# Side-chain swaps in a minibinder against a Flavobacteriales DUF3467 protein

Target, a DUF3467 domain-containing protein: MSSKKESLSQKKINIEVKEDVASGVYSNLVIVNHSPTEFVCDFVTMMPGFSKAKVVSRIILSPQHAKKLMNVLAQNVGSFEKQNGAIKMVDVPKIPMDFGGPKAQA

Starting binder, 82 residues: SWHTSVALFPENVEQLKRLVRAFGEVVASLIEEGELTDYDVRVIKLILDEMQRIVDNNGWGEDGEELRRDIAEIRRALAAAQ

The two are predicted to dock like this:
Amino acid sequence: MSSKKESLSQKKINIEVKEDVASGVYSNLVIVNHSPTEFVCDFVTMMPGFSKAKVVSRIILSPQHAKKLMNVLAQNVGSFEKQNGAIKMVDVPKIPMDFGGPKAQA
Amino acid sequence: SWHTSVALFPENVEQLKRLVRAFGEVVASLIEEGELTDYDVRVIKLILDEMQRIVDNNGWGEDGEELRRDIAEIRRALAAAQ
Repeated sequence: MSSKKESLSQKKINIEVKEDVASGVYSNLVIVNHSPTEFVCDFVTMMPGFSKAKVVSRIILSPQHAKKLMNVLAQNVGSFEKQNGAIKMVDVPKIPMDFGGPKAQA
Repeated sequence: SWHTSVALFPENVEQLKRLVRAFGEVVASLIEEGELTDYDVRVIKLILDEMQRIVDNNGWGEDGEELRRDIAEIRRALAAAQ
């Protein structure tokens, strides 16, 4: 939560977040489609009692931008886990992943 | 050609139960409204597979068995509609 606003108060970055974007949107499903030229990420919301799934946000990325986003998220998750401990996941893959180290696997 | 993948965001068994119930309603509505597109069927199958994988990885006892039955019911409805 803490911020470096004191160090940034002398230099303003002109980024506007419109009201309809500022509160964010809930999503419980993402559908990722890609072709050789683009990635389309549809963030979807499904709720009991509503018979329609709603795409609440569609983000279109080039393959290069999709890869950069993946890396930035990984770095941020890594920092989070260093400070807060491992994130518990309910969707852990059934087959254990080979860890990337030099022959550290059994 | 296009490649599709999906991710669900349940944090626990209760959230997955709500997702499966909501998804069952969506699938039933699509079936009632008319012909499913090839894309609809593909995405539905991917979502069902992911729900199944999450249950399989966690077990969750009786809740897990209920989820498996609910997922199977949606699969049967989809198969009957094709």

The site comprises a target strand spanning N28 to H34, a loop from M46 to A53, and a loop around V90 and D91. The binder pairs its own strand with the target's through backbone hydrogen bonds, while its first helix lies against the M46 loop and its second reaches D91. All structures and binding effects here come from computer models, and none is measured.

Each candidate is compared with the parent, the best design so far, and its swaps are carried forward only where stated. Residues belong to the binder unless labelled as the target's.

## 1. W2R/T4I

Loop residue W2 rests against target N33, H34, S35, E38 and V40, and strand residue T4 hydrogen-bonds to target N33. Together the swaps are predicted to be harmless. R2 forms a salt bridge with target E38 and hydrogen bonds with target N33 and S35, while T4's and Y39's bonds to that asparagine disappear. Gains and losses may cancel.

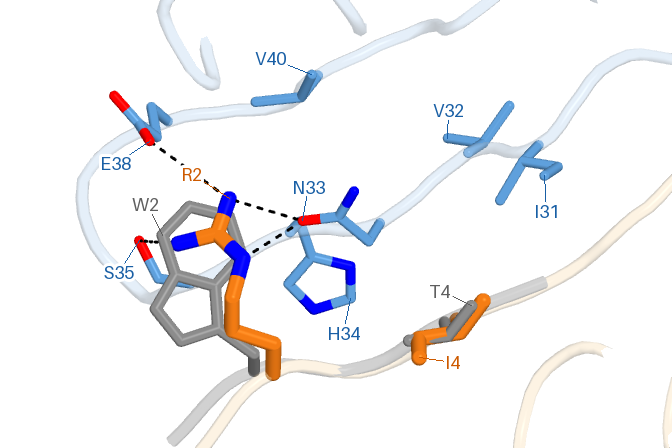
W2R/T4I beside target I31 to S35, E38 and V40, with old side chains gray, new ones orange and target residues blue. Only one of the repeated predictions is pictured each time, with dashes for its possible hydrogen bonds; the text counts only contacts that most of the models share.

## 2. W2R/H3N

The W2 swap now accompanies one at H3, which contacts target H34 through backbone and side chain. The candidate scores above the parent and replaces it. N3 keeps the contacts of H3, whereas R2 only grazes target H34. With no contact gained, the improvement has no evident structural explanation.

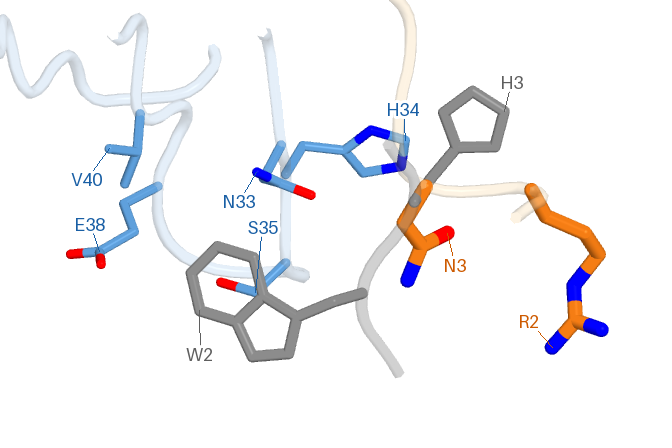
W2R/H3N near target N33, H34, S35, E38 and V40.

## 3. S29T

S29, in the first helix, touches target S51. Computed binding stays level. Threonine keeps the contact, and its extra methyl group apparently adds little.

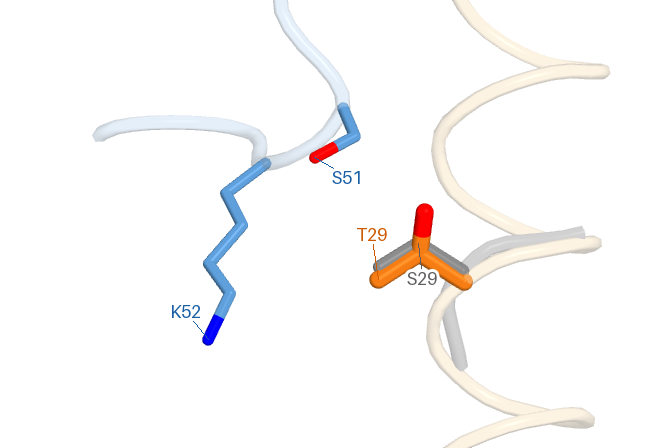
S29T beside target S51 and K52.

## 4. N3H/R21E

N3 pairs with target H34, and R21 in the first helix brushes target P48. The predicted effect is negative. H3 preserves the pairing and E21 settles against the proline, so the contacts leave the decline unexplained. Either the restored histidine or the charge reversal could be responsible.

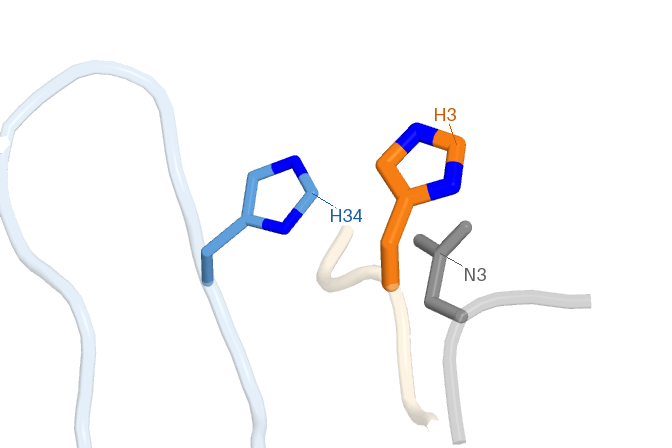
N3H beside target H34.

## 5. F23L

F23, in the first helix, lies against target M46. Computed binding goes up, and this candidate becomes the parent. L23 still meets the methionine, V43 gains contact with target I31, and N3 adds a hydrogen bond to the target H34 backbone, although contacts with target S51 and A53 lapse. The smaller hydrophobic side chain may let the binder sit closer to the target strand.

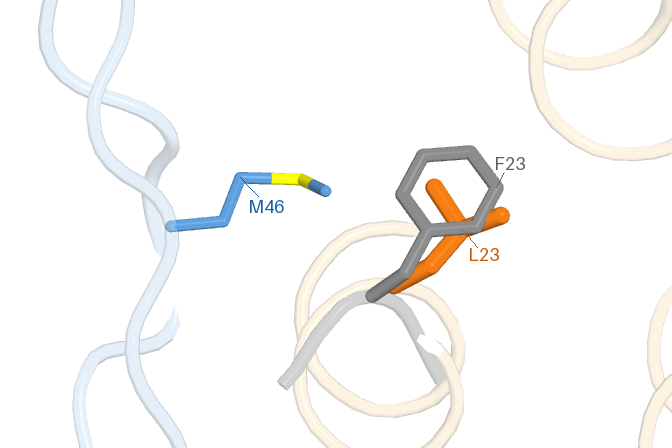
F23L beside target M46.

## 6. V6W

V6 sits in the middle of the binder strand, against target I31. The swap is predicted to be severely harmful, and no reliable bound arrangement emerges. Tryptophan is probably too bulky for a position where the strands must meet closely.

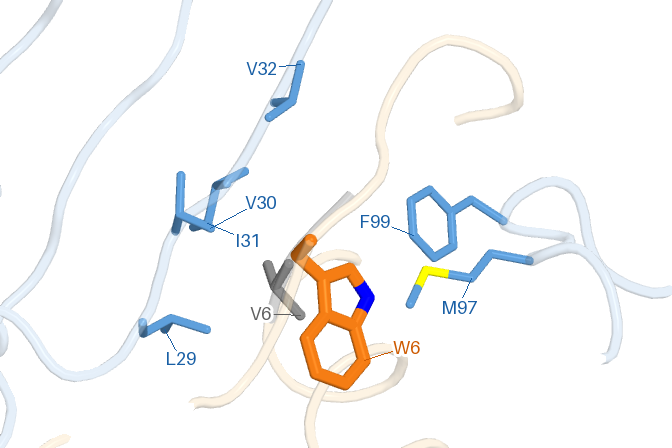
V6W among target L29, V30, I31, V32, M97 and F99.

## 7. N3L/E35K

N3 now hydrogen-bonds to both backbone and side chain of target H34, while loop residue E35 lies just within reach of target K52. This candidate scores below the parent. L3 retains the backbone pairing but cannot form side-chain hydrogen bonds, and K35 makes no lasting contact. A less polar position 3 or repulsion between the lysines could account for the drop.

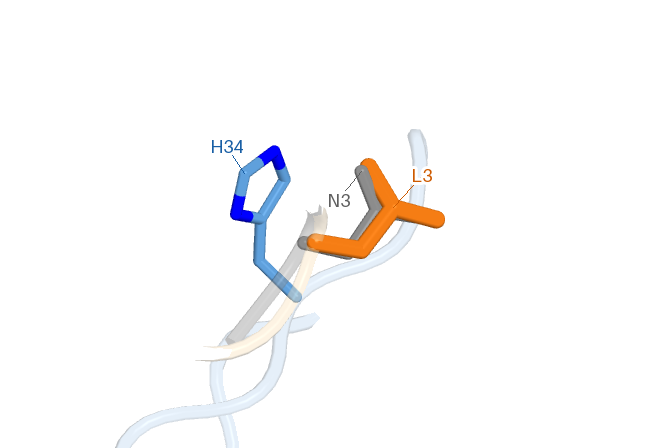
N3L beside target H34.

## 8. L8Q/R53N

Strand residue L8 touches target L29, and R53 in the second helix forms a salt bridge with target D91. Computed binding goes down. Q8 only skims target N28 and L29, and N53 loses touch with the target. A hydrophobic contact and a charge pair weaken together, so their shares of the cost cannot be separated.

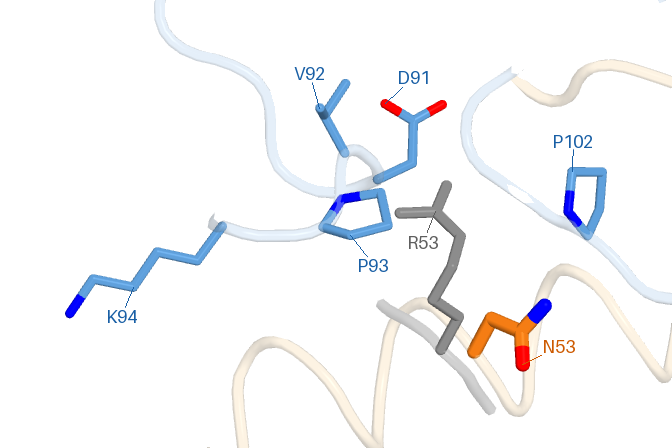
R53N near target D91, V92, P93, K94 and P102.

## 9. L8I/E11W

L8 contacts target L29, and loop residue E11 grazes target V90. The predicted effect is neutral. I8 preserves the hydrophobic contact, and W11 engages the valine no more than glutamate does. The R53 salt bridge also lapses, suggesting that it is dispensable.

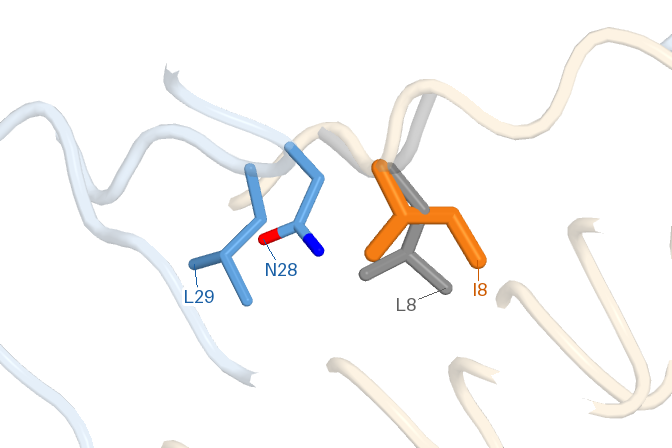
L8I beside target N28 and L29.

## 10. V26I

V26, in the first helix, leans on target K52. The candidate scores about level with the parent. I26 also reaches target M46 and A53, but L23 loses the methionine, so the larger residue seems mainly to redistribute the packing.

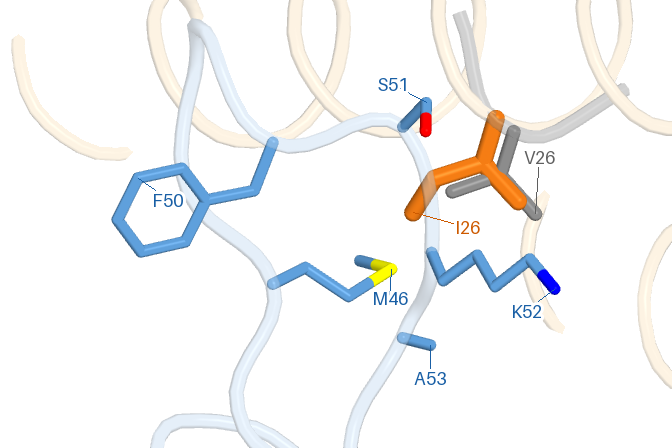
V26I near target M46, F50, S51, K52 and A53.

## 11. N12L

N12 lies in the loop after the binder strand and has only marginal contact with target V90. Computed binding goes down sharply, and the model cannot place the binder with confidence. So faint a contact does not explain this. Asparagine may instead shape the turn into the first helix, a role leucine fills poorly.

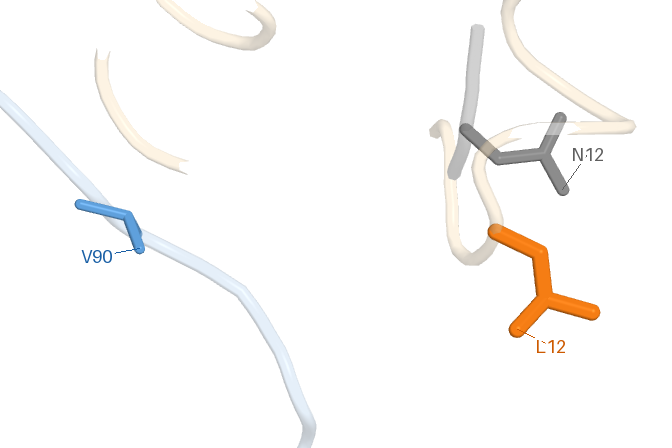
N12L near target V90.

## 12. R21V

R21 rests on target P48. Replacing it is predicted to be harmless. V21 touches the same proline, which suggests that this contact needs neither a long side chain nor a positive charge.

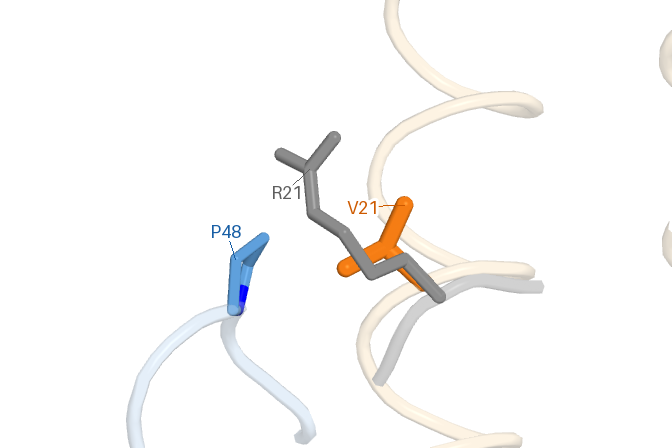
R21V beside target P48.

## 13. L16M

L16, in the first helix, has no persistent contact with the target. Computed binding is essentially unchanged. M16 also stays clear, consistent with a conservative swap away from the interface.

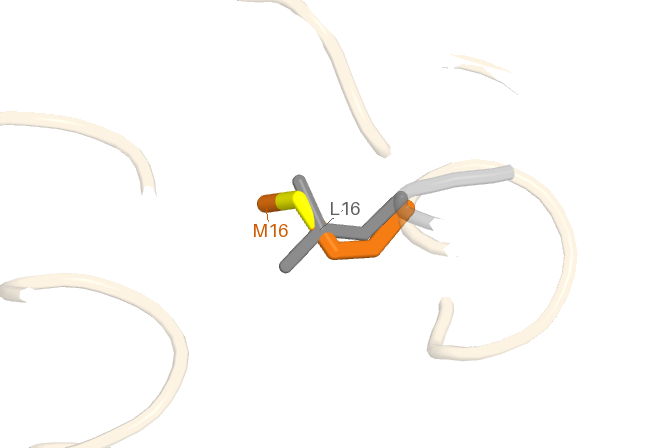
L16M, with no target residue near enough to be drawn.

## 14. N3D

N3 packs against target H34 and hydrogen-bonds to it. The candidate scores about the same as the parent. D3 keeps only the backbone pairing, so asparagine's additional bonds appear unnecessary. Small size and polarity, which both residues share, may matter more.

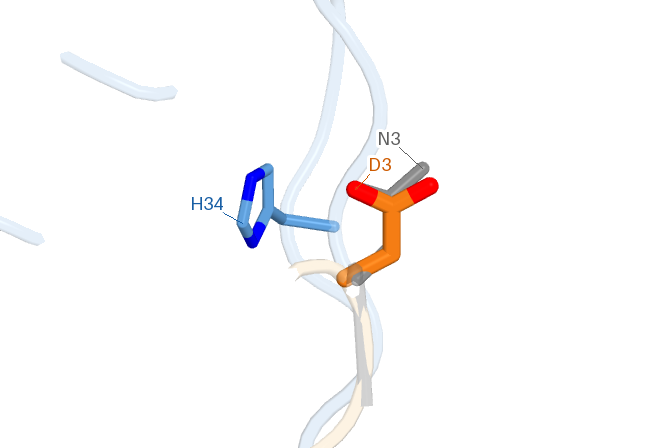
N3D beside target H34, with the old binder superposed on the new pose.

## 15. L8Y/F9H

L8 meets target L29, while F9 pairs with the backbone of target N28 and covers target N28, L29 and V30. The predicted effect is strongly negative. Y8 keeps its contact, but H9 leaves the strand for target M89 and V90, and V6 loses target I31. Disturbed strand pairing is the likely cause, though either swap could provoke it.

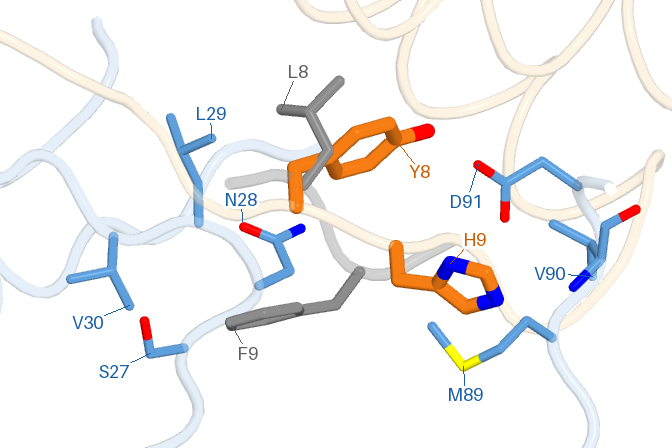
L8Y/F9H near target S27 to V30, M89, V90 and D91.

## 16. P10L

P10, just beyond the binder strand, lightly touches target V90. The swap is predicted to be helpful and is carried into a new parent. L10 packs against the valine, F9 reaches target F43, and L19 meets target M46, while L8 loses target L29. Leucine's longer hydrophobic side chain and freer backbone plausibly improve the fit at this end of the strand.

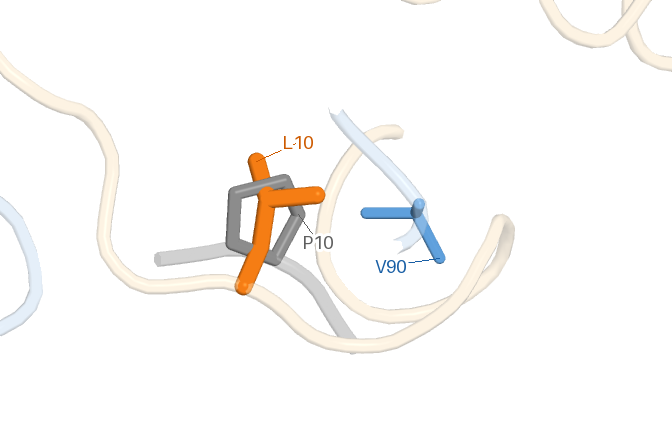
P10L beside target V90.

## 17. R2W

R2 makes only glancing contact with target H34. Restoring tryptophan leaves computed binding about where it is. W2 recovers its broad contact with target N33, H34, S35, E38 and V40, to no apparent benefit. This points to H3N as the useful swap in candidate 2, although the parent has changed since.

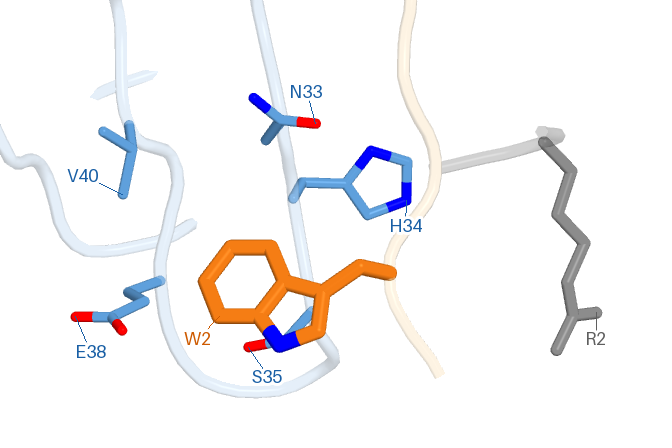
R2W near target N33, H34, S35, E38 and V40, with the old binder superposed on the new pose.

## 18. E33M/R53Y

E33 in the first helix forms a salt bridge with target K52, as R53 does with target D91. The swaps are predicted to be harmless as a pair. M33 makes no stable contact, but Y53 lies along target D91, V92 and K94 and hydrogen-bonds to the valine's backbone. These contacts may offset the lost bridges, or the bridges may contribute little.

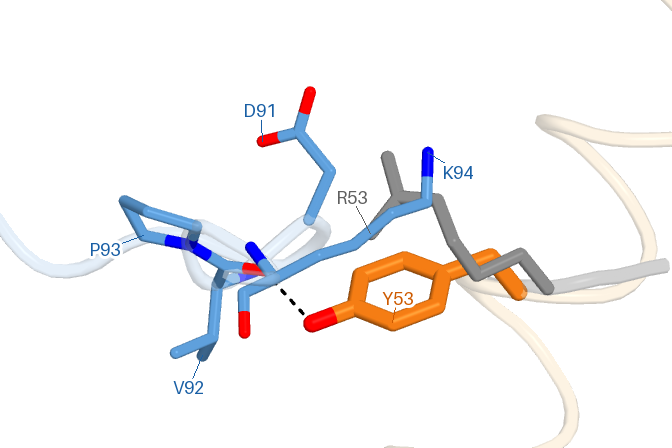
R53Y beside target D91, V92, P93 and K94.

## Final design and target preferences

The best design is candidate 16, carrying W2R/H3N/P10L/F23L. It scores far above the starting binder, with a confidently modelled interface.

Final sequence: SRNTSVALFLENVEQLKRLVRALGEVVASLIEEGELTDYDVRVIKLILDEMQRIVDNNGWGEDGEELRRDIAEIRRALAAAQ

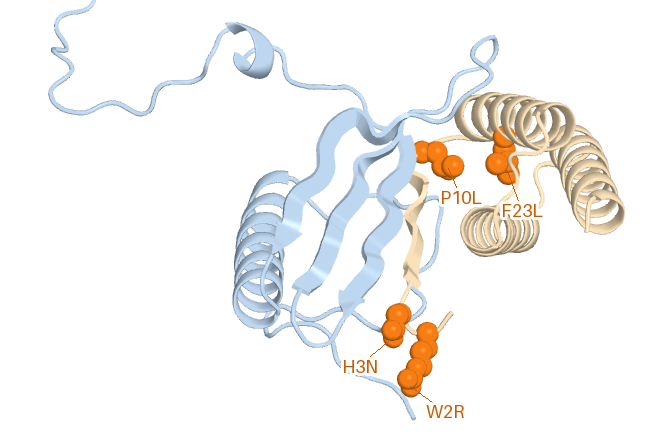
The final complex, with the target pale blue, the binder pale orange and side chains differing from the start as orange spheres.

The predictions favor intact backbone pairing of binder positions 3, 5, 7 and 9 with target H34, V32, V30 and N28. Along this stretch they favor a small polar residue at 3, compact valine at 6 against target I31, leucine or isoleucine at 8, and phenylalanine at 9, although the evidence at 8 and 9 comes from paired swaps. Leucine is preferred to proline at 10, against target V90, and to phenylalanine at 23, against target M46. A22 and V26 also hold the first helix against that methionine's loop.

Positions 2, 16, 21, 26 and 29 tolerate the single swaps tried, and extra contacts or salt bridges do not reliably raise computed binding. The predictions argue most strongly against tryptophan at 6, leucine in place of N12, and the L8Y/F9H combination that disrupts the modelled strand pairing.